Researcher: The target is human mitochondrial CDGSH iron-sulfur domain-containing protein 3: ARDLNPRRDISSWLAQWFPRTPARSVVALKTPIKVELVAGKTYRWCVCGRSKKQPFCDGSHFFQRTGLSPLKFKAQETRMVALCTCKATQRPPYCDGTHRSERVQKAEVGSPL

The starting antibody Fv, numbered sequentially along each chain, is: VH: QVQLQQSGPRLVRPSQTLSLTCAISGDSVTNSPSSWSWIRQSPSRGLEWLGRTDYRSRWKNEYAVSVKSRITVNPDTSRNQFTLQLNSVTPEDTALYYCARVDYGNDKIGFDYWGQGTLVTVSS VL: QSALTQPASVSGSPGQSITISCTGTSSNIGSGDNVTWYQQHPDKAPKVLLYYVNERASGVSSRFSGSKSGNTASLTISGLQAEDQADYHCSSGPHKGIWVFGGGTKLTVL

Modeller: All structures and binding effects here are computed estimates that only experiments could confirm.

Researcher: If the binder carries heavy R56L with light G32N and K96G, does binding get stronger?

Modeller: Yes, it is predicted to strengthen, and this mutant becomes the current lead. In CDR-H2, heavy Arg56 sits against target Arg91, two positive charges together. Leucine rests on target Pro93 instead, plausibly relieving repulsion. Light Asn32 fits more closely against target Ser101, and light Gly96 gains a backbone hydrogen bond to target Gln90. Any of the three swaps could contribute.

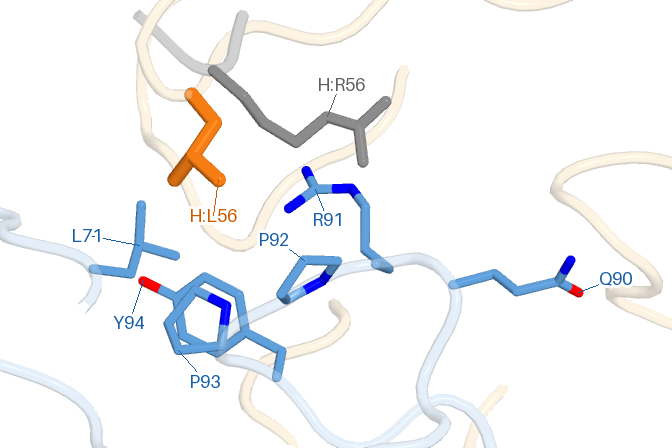
Heavy R56L, with the old side chain gray, the new one orange and target residues, including Arg91 and Pro93, blue. Throughout, dashed lines are the polar contacts of just the one model drawn; the discussion ignores those that don't recur across predictions.

Researcher: Up, down or flat: how do heavy S34N and V102I affect binding?

Modeller: Flat, by prediction, so the lead stays. Heavy Ser34 in CDR-H1 makes a backbone hydrogen bond to target Arg91, which asparagine only grazes. Heavy position 102 has no lasting target contact with either side chain. That hydrogen bond appears dispensable here.

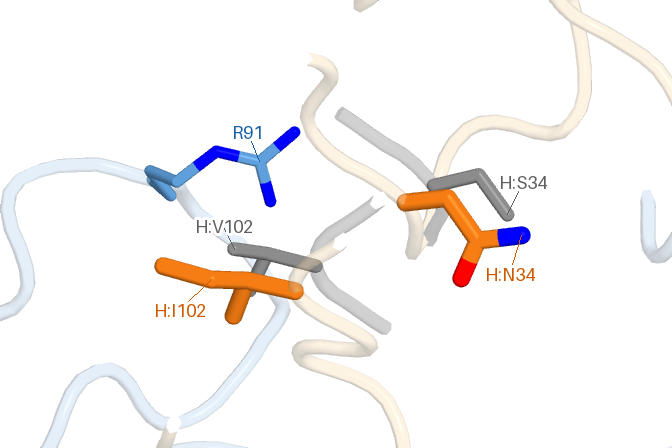
Heavy S34N and V102I, shown with target Arg91.

Researcher: If heavy S34N and S57N are the only differences from the current lead, does binding remain the same?

Modeller: Yes, it is expected to stay about level, and neither swap is kept. This time heavy Asn34 retains the bond to target Arg91. Heavy Asn57 reaches the backbone of target Lys72, where serine has no steady contact, but the extra hydrogen bond brings no net gain.

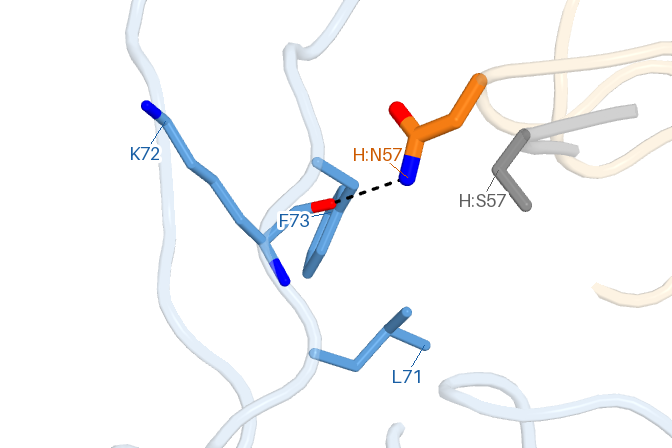
Heavy S57N beside target Leu71, Lys72 and Phe73.

Researcher: After heavy N31Y and P33V with light D33E, how well does it bind?

Modeller: Less well than the lead, the predictions say. Heavy Tyr31 trades asparagine's hydrogen bond to target Glu77 for one to Arg79, lying across both and Gln76. Heavy Val33 still meets target Tyr94, and light Glu33 target Arg100. Heavy Ser34 and Asp54 lose contacts with target Arg91, so the added bulk may cost fit nearby.

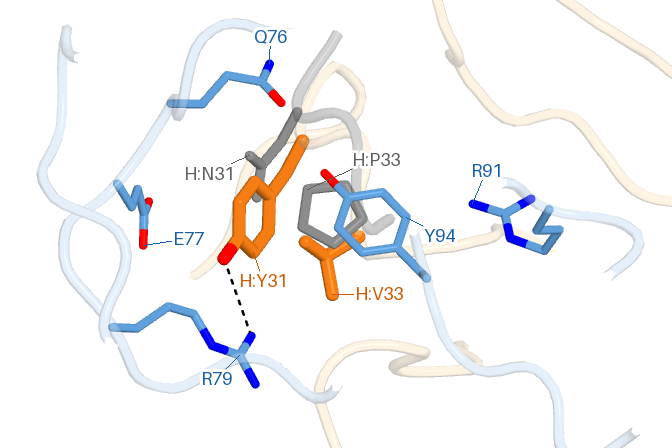
Heavy N31Y and P33V with target Gln76, Glu77, Arg79 and Tyr94.

Researcher: Pick the word for heavy D103W with light Y52E: stronger or weaker?

Modeller: Much weaker in the model, with no reliable bound arrangement. The swaps remove heavy Asp103's salt bridge to target Arg79 and the light Tyr52 ring that lies on target Gly97 and Arg100. Either loss could be responsible.

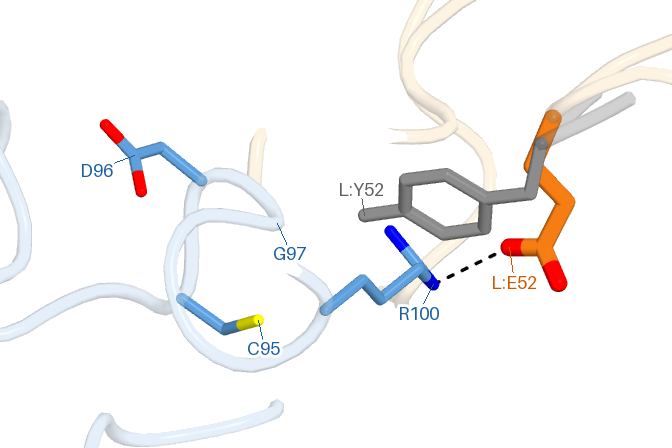
Light Y52E near target Gly97 and Arg100.

Researcher: Would heavy T30Q and L56Y make binding stronger?

Modeller: No, it is predicted to weaken. Heavy Gln30 keeps the backbone bond to target Gln76. Heavy Tyr56 moves from leucine's place on target Pro93 to Arg91 and Pro92, bonding to the latter's backbone. Meanwhile heavy Ser32 loses its hold on target Tyr94, so the larger ring may disturb its neighbours.

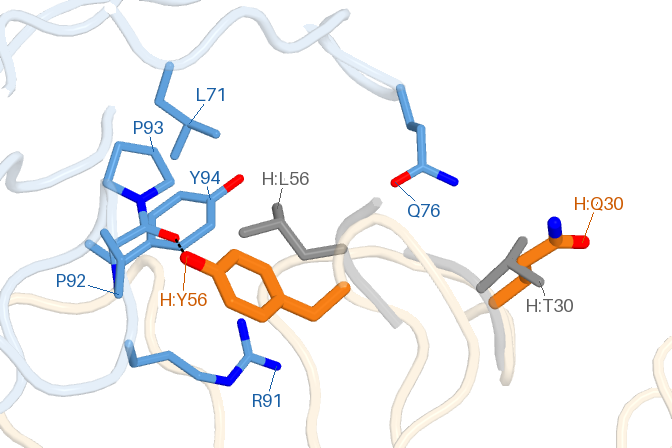
Heavy L56Y and T30Q with target Gln76, Arg91, Pro92 and Pro93.

Researcher: Is binding up, down or flat with heavy P33A and light N34Y?

Modeller: Sharply down, as computed, and the complex becomes uncertain. In the lead, heavy Pro33 rests on target Tyr94, while light Asn34 bonds to the backbone of target Asp96 and touches Gly97. Alanine offers less surface, and tyrosine may be too large so near the target backbone.

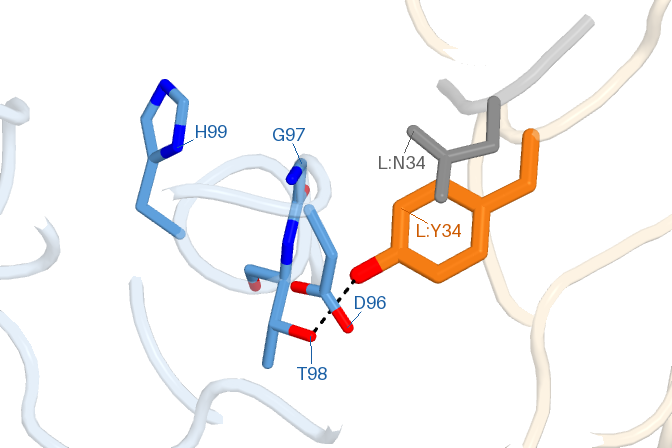
Light N34Y beside target Asp96 and Gly97.

Researcher: With only heavy S35W, D103E and D107Q changed, does binding remain the same?

Modeller: No, predicted binding falls steeply, leaving no trustworthy placement. Heavy Asp103 and Asp107 in CDR-H3 pair with target Arg79 and Lys34; the swaps lengthen one acid and neutralize the other. Tryptophan also adds bulk where heavy Ser35 just brushes target Arg91. These effects cannot be separated.

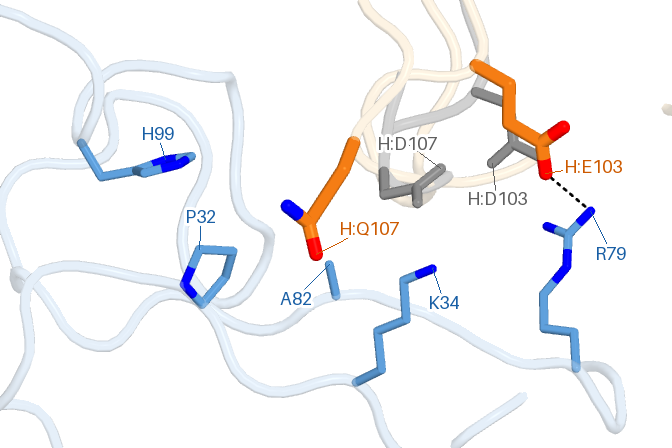
Heavy D107Q and D103E with target Lys34 and Arg79.

Researcher: How well does it bind after heavy Y104V with light S31H and Y52D?

Modeller: Probably far less well; the model finds no convincing fit. Heavy Tyr104 spans target Arg91, Tyr94 and Asp96, and light Tyr52 covers target Gly97 and Arg100. Losing both broad rings seems a likelier cause than changing light Ser31, which only skims the target.

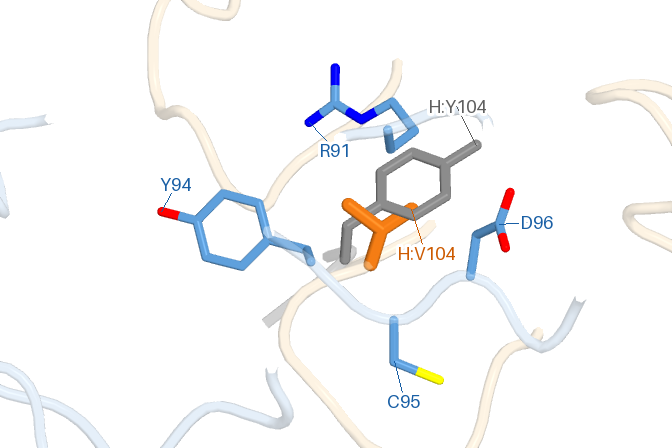
Heavy Y104V among target Arg91, Tyr94 and Asp96.

Researcher: Stronger or weaker for heavy G105K with light Y52W and P94R?

Modeller: Weaker, by prediction, and the antibody sits differently. The backbone pairing of heavy Gly105 with target Ala82 disappears, light Trp52 lands on target Arg44, His61 and Pro70, and light Arg94 makes only glancing contact. Perhaps the original site cannot accommodate these larger residues.

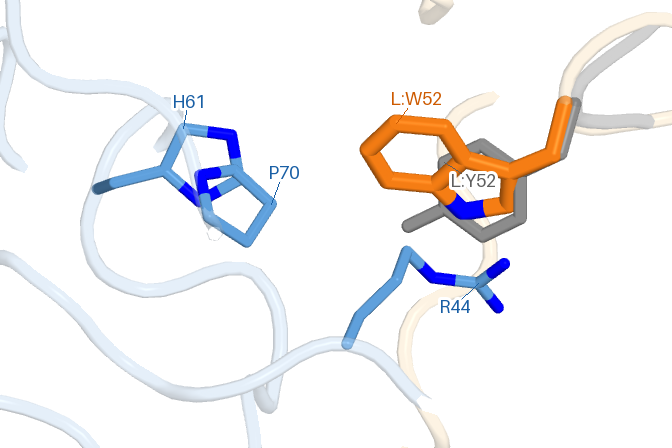
Light Y52W with target Arg44, His61 and Pro70, the old binder laid onto the new pose.

Researcher: If it carries heavy S32T and light N32S, does binding strengthen?

Modeller: No, it is expected to weaken. Heavy Thr32 keeps serine's hydrogen bonds but no longer nestles against target Tyr94, and heavy Asn31 loses its bond to target Glu77. Light Ser32 still touches target Ser101. Other contacts form, so the contacts do not clearly explain the decline.

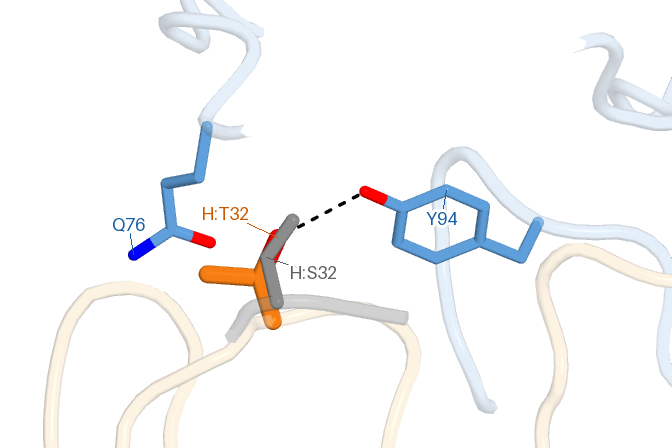
Heavy S32T with target Gln76 and Tyr94.

Researcher: Up, down or flat for heavy S32P with light N32G and G96K?

Modeller: Flat in the predictions, so the lead stands. Heavy Pro32 replaces hydrogen bonds to target Gln76 and Tyr94 with packing. The light swaps restore the starting residues, loosening contact with target Ser101 and losing Gln90. That hints that heavy Leu56 drives the earlier gain, though the proline clouds the comparison.

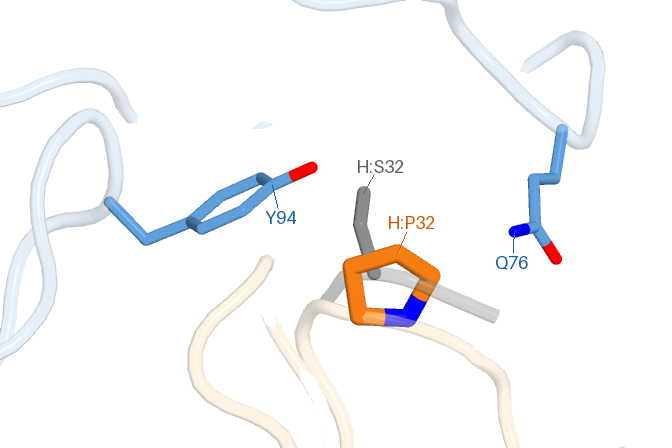
Heavy S32P with target Gln76 and Tyr94.

Researcher: If heavy S57N and R58K are the only differences, does binding stay the same?

Modeller: No, modelled binding increases, making this the current lead. Heavy Asn57 again gains a bond to the backbone of target Lys72, and heavy Ser32 adds one to target Gln76. Neither arginine nor lysine at heavy position 58 steadily touches the target. Since S57N gives no gain alongside S34N, its bond alone does not explain this.

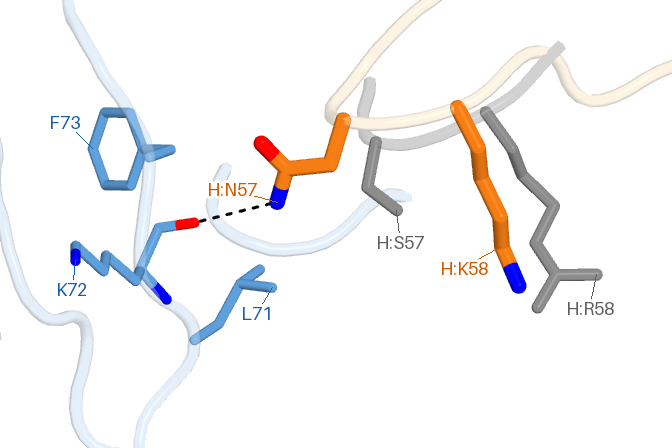
Heavy S57N and R58K near target Leu71, Lys72 and Phe73.

Researcher: After heavy S34N and D107G with light N34T, how well does it bind?

Modeller: Better, the model suggests, and all three join the current lead. Yet heavy Gly107 gives up the salt bridge to target Lys34, heavy Asn34 the bond to target Arg91, and light Thr34 the bond to target Asp96, resting on Gly97 instead. Heavy Leu56 now lies against target Arg91 and Tyr94, and light Ser31 pairs backbones with target Glu102. Better overall seating may outweigh the lost bonds.

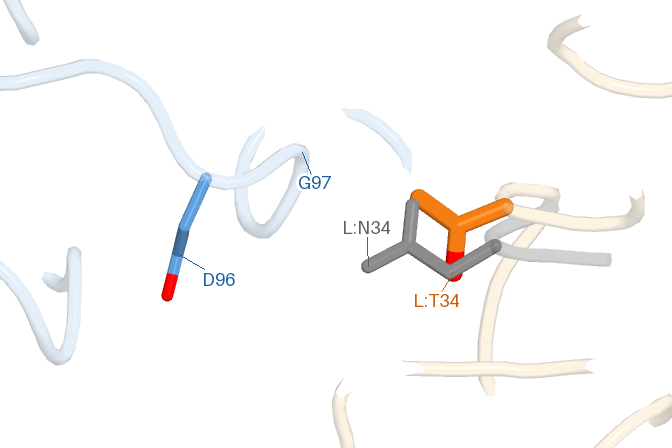
Light N34T beside target Asp96 and Gly97.

Researcher: Which word fits heavy S32A and I109Y with light N32G: stronger or weaker?

Modeller: Far weaker, as predicted, with no dependable structure. Alanine removes the heavy Ser32 hydroxyl that bonds to target Gln76, and glycine removes the light Asn32 side chain touching target Gly97, Arg100 and Ser101. Tyrosine may also crowd target Asp96, where heavy Ile109 fits.

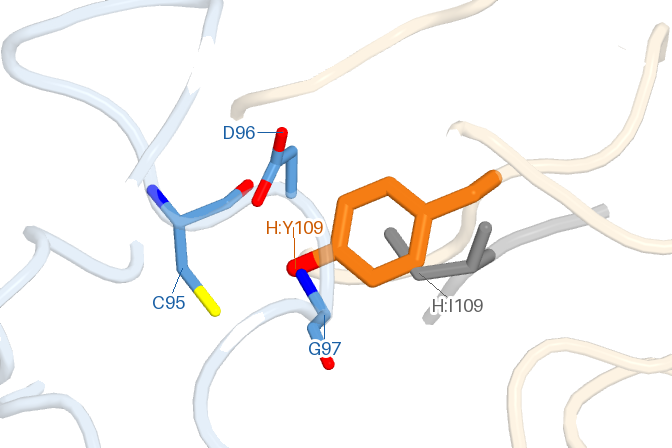
Heavy I109Y near target Cys95, Asp96 and Gly97.

Researcher: Would heavy N106W with light T34N and Y52H strengthen binding?

Modeller: No, computed binding weakens. Heavy Trp106, like asparagine, hardly reaches the target. Light Asn34 regains its bond to target Asp96, but light His52 keeps only target Arg100 and loses His99. Heavy Leu56 also leaves target Arg91 and Tyr94, so lost packing may outweigh the recovered hydrogen bonds.

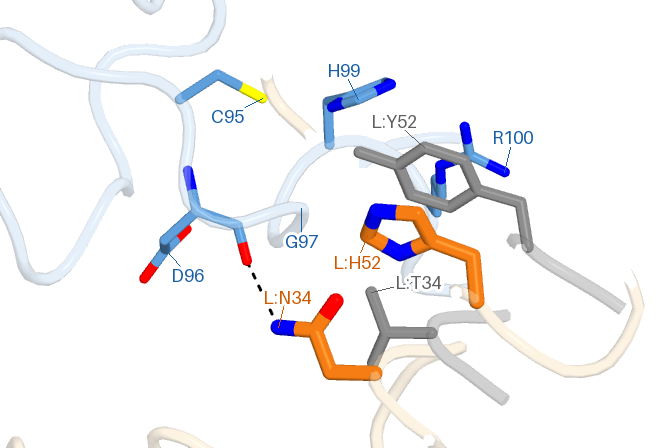
Light Y52H and T34N with target Asp96, His99 and Arg100.

Researcher: Up, down or flat with heavy N34S plus light N32G and T34N?

Modeller: Flat, by prediction, and the lead is unchanged. Heavy Ser34 and light Asn34 recover their bonds to target Arg91 and Asp96, while light Gly32 loses most of asparagine's contact. Of the three swaps last adopted, only heavy D107G remains, which suggests it matters without isolating it.

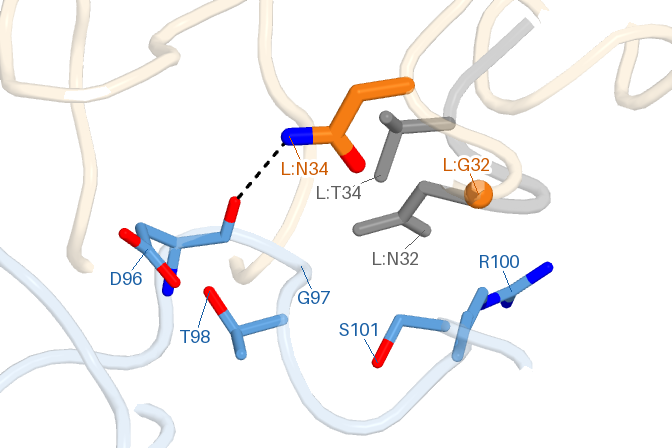
Light N32G and T34N with target Asp96, Gly97, Arg100 and Ser101.

Researcher: Does binding remain the same with just heavy P33E and G105Y plus light E55D?

Modeller: No, it is predicted to drop greatly, and no clear binding geometry emerges. Glutamate puts charge where heavy Pro33 meets target Tyr94. Tyrosine adds bulk where heavy Gly105 pairs with target Ala82, and shortening light Glu55 may strain its salt bridge to target Arg100. Each is a plausible cause.

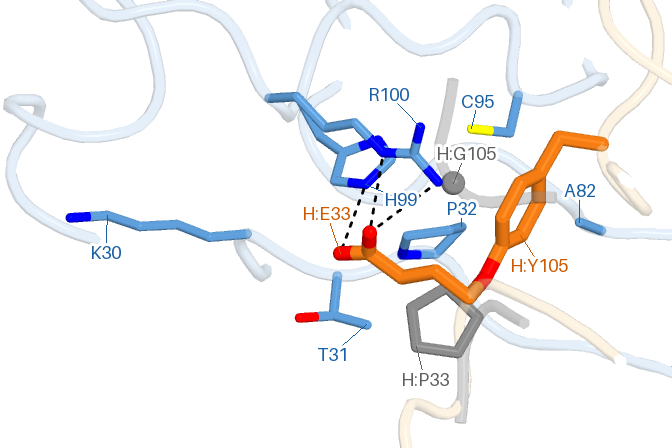
Heavy P33E and G105Y with target residues including Pro32, Ala82 and His99, the old binder laid onto the new pose.

Researcher: How well does it bind after heavy S32P, P33A and I109L?

Modeller: Less well, according to the model. Heavy Pro32 loses serine's hydrogen bonds to target Gln76, while heavy Ala33 and Leu109 still touch target Tyr94 and Asp96. Heavy Leu56 slips off target Arg91 and Tyr94. S32P is tolerated in an earlier mutant, so the combination may be the problem.

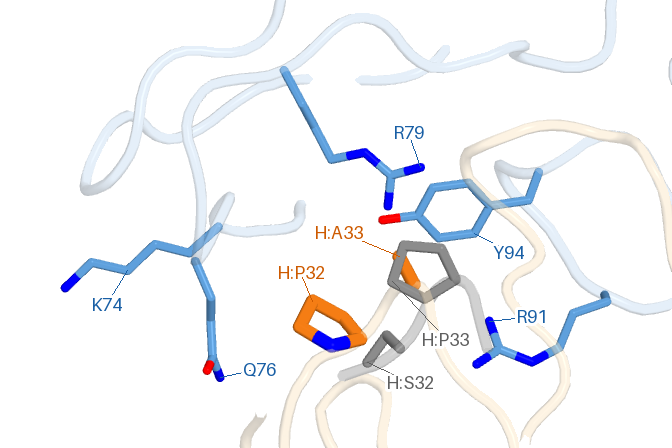
Heavy S32P and P33A with target Gln76, Arg91 and Tyr94.

Researcher: Which design comes out best overall?

Modeller: The one carrying heavy S34N, R56L, S57N, R58K and D107G with light G32N, N34T and K96G: VH: QVQLQQSGPRLVRPSQTLSLTCAISGDSVTNSPNSWSWIRQSPSRGLEWLGRTDYLNKWKNEYAVSVKSRITVNPDTSRNQFTLQLNSVTPEDTALYYCARVDYGNGKIGFDYWGQGTLVTVSS VL: QSALTQPASVSGSPGQSITISCTGTSSNIGSNDTVTWYQQHPDKAPKVLLYYVNERASGVSSRFSGSKSGNTASLTISGLQAEDQADYHCSSGPHGGIWVFGGGTKLTVL

It is predicted to bind far better than the start, with moderate confidence in its interface.

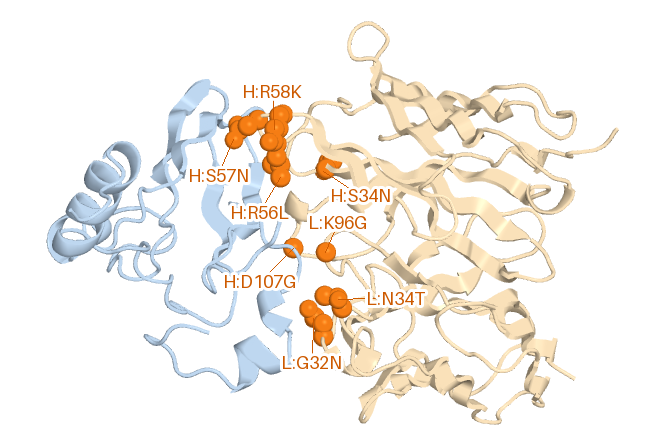
The final complex, with the target pale blue, the binder pale orange and side chains that differ from the start as orange spheres.

Researcher: What does this target want from a binder?

Modeller: The predictions favor acids facing its arginines: heavy Asp54 at target Arg91, heavy Asp103 at target Arg79 and light Glu55 at target Arg100. The salt bridge to target Lys34 appears expendable. They also favor close packing from target Arg91 to Arg100, using the aromatic rings of heavy Tyr104 and light Tyr52 and the nonpolar heavy Pro33, Leu56 and Ile109. Small residues suit the close approaches: heavy Gly105 against the target strand at Ala82, heavy Ser32 by target Gln76, and threonine or asparagine at light position 34.

They lean against arginine or tyrosine at heavy position 56, bulk at heavy 105 or light 34, and replacing either of those two aromatic rings. Every mutant combines swaps, so these preferences are inferences, but extra hydrogen bonds alone do not reliably improve predicted binding.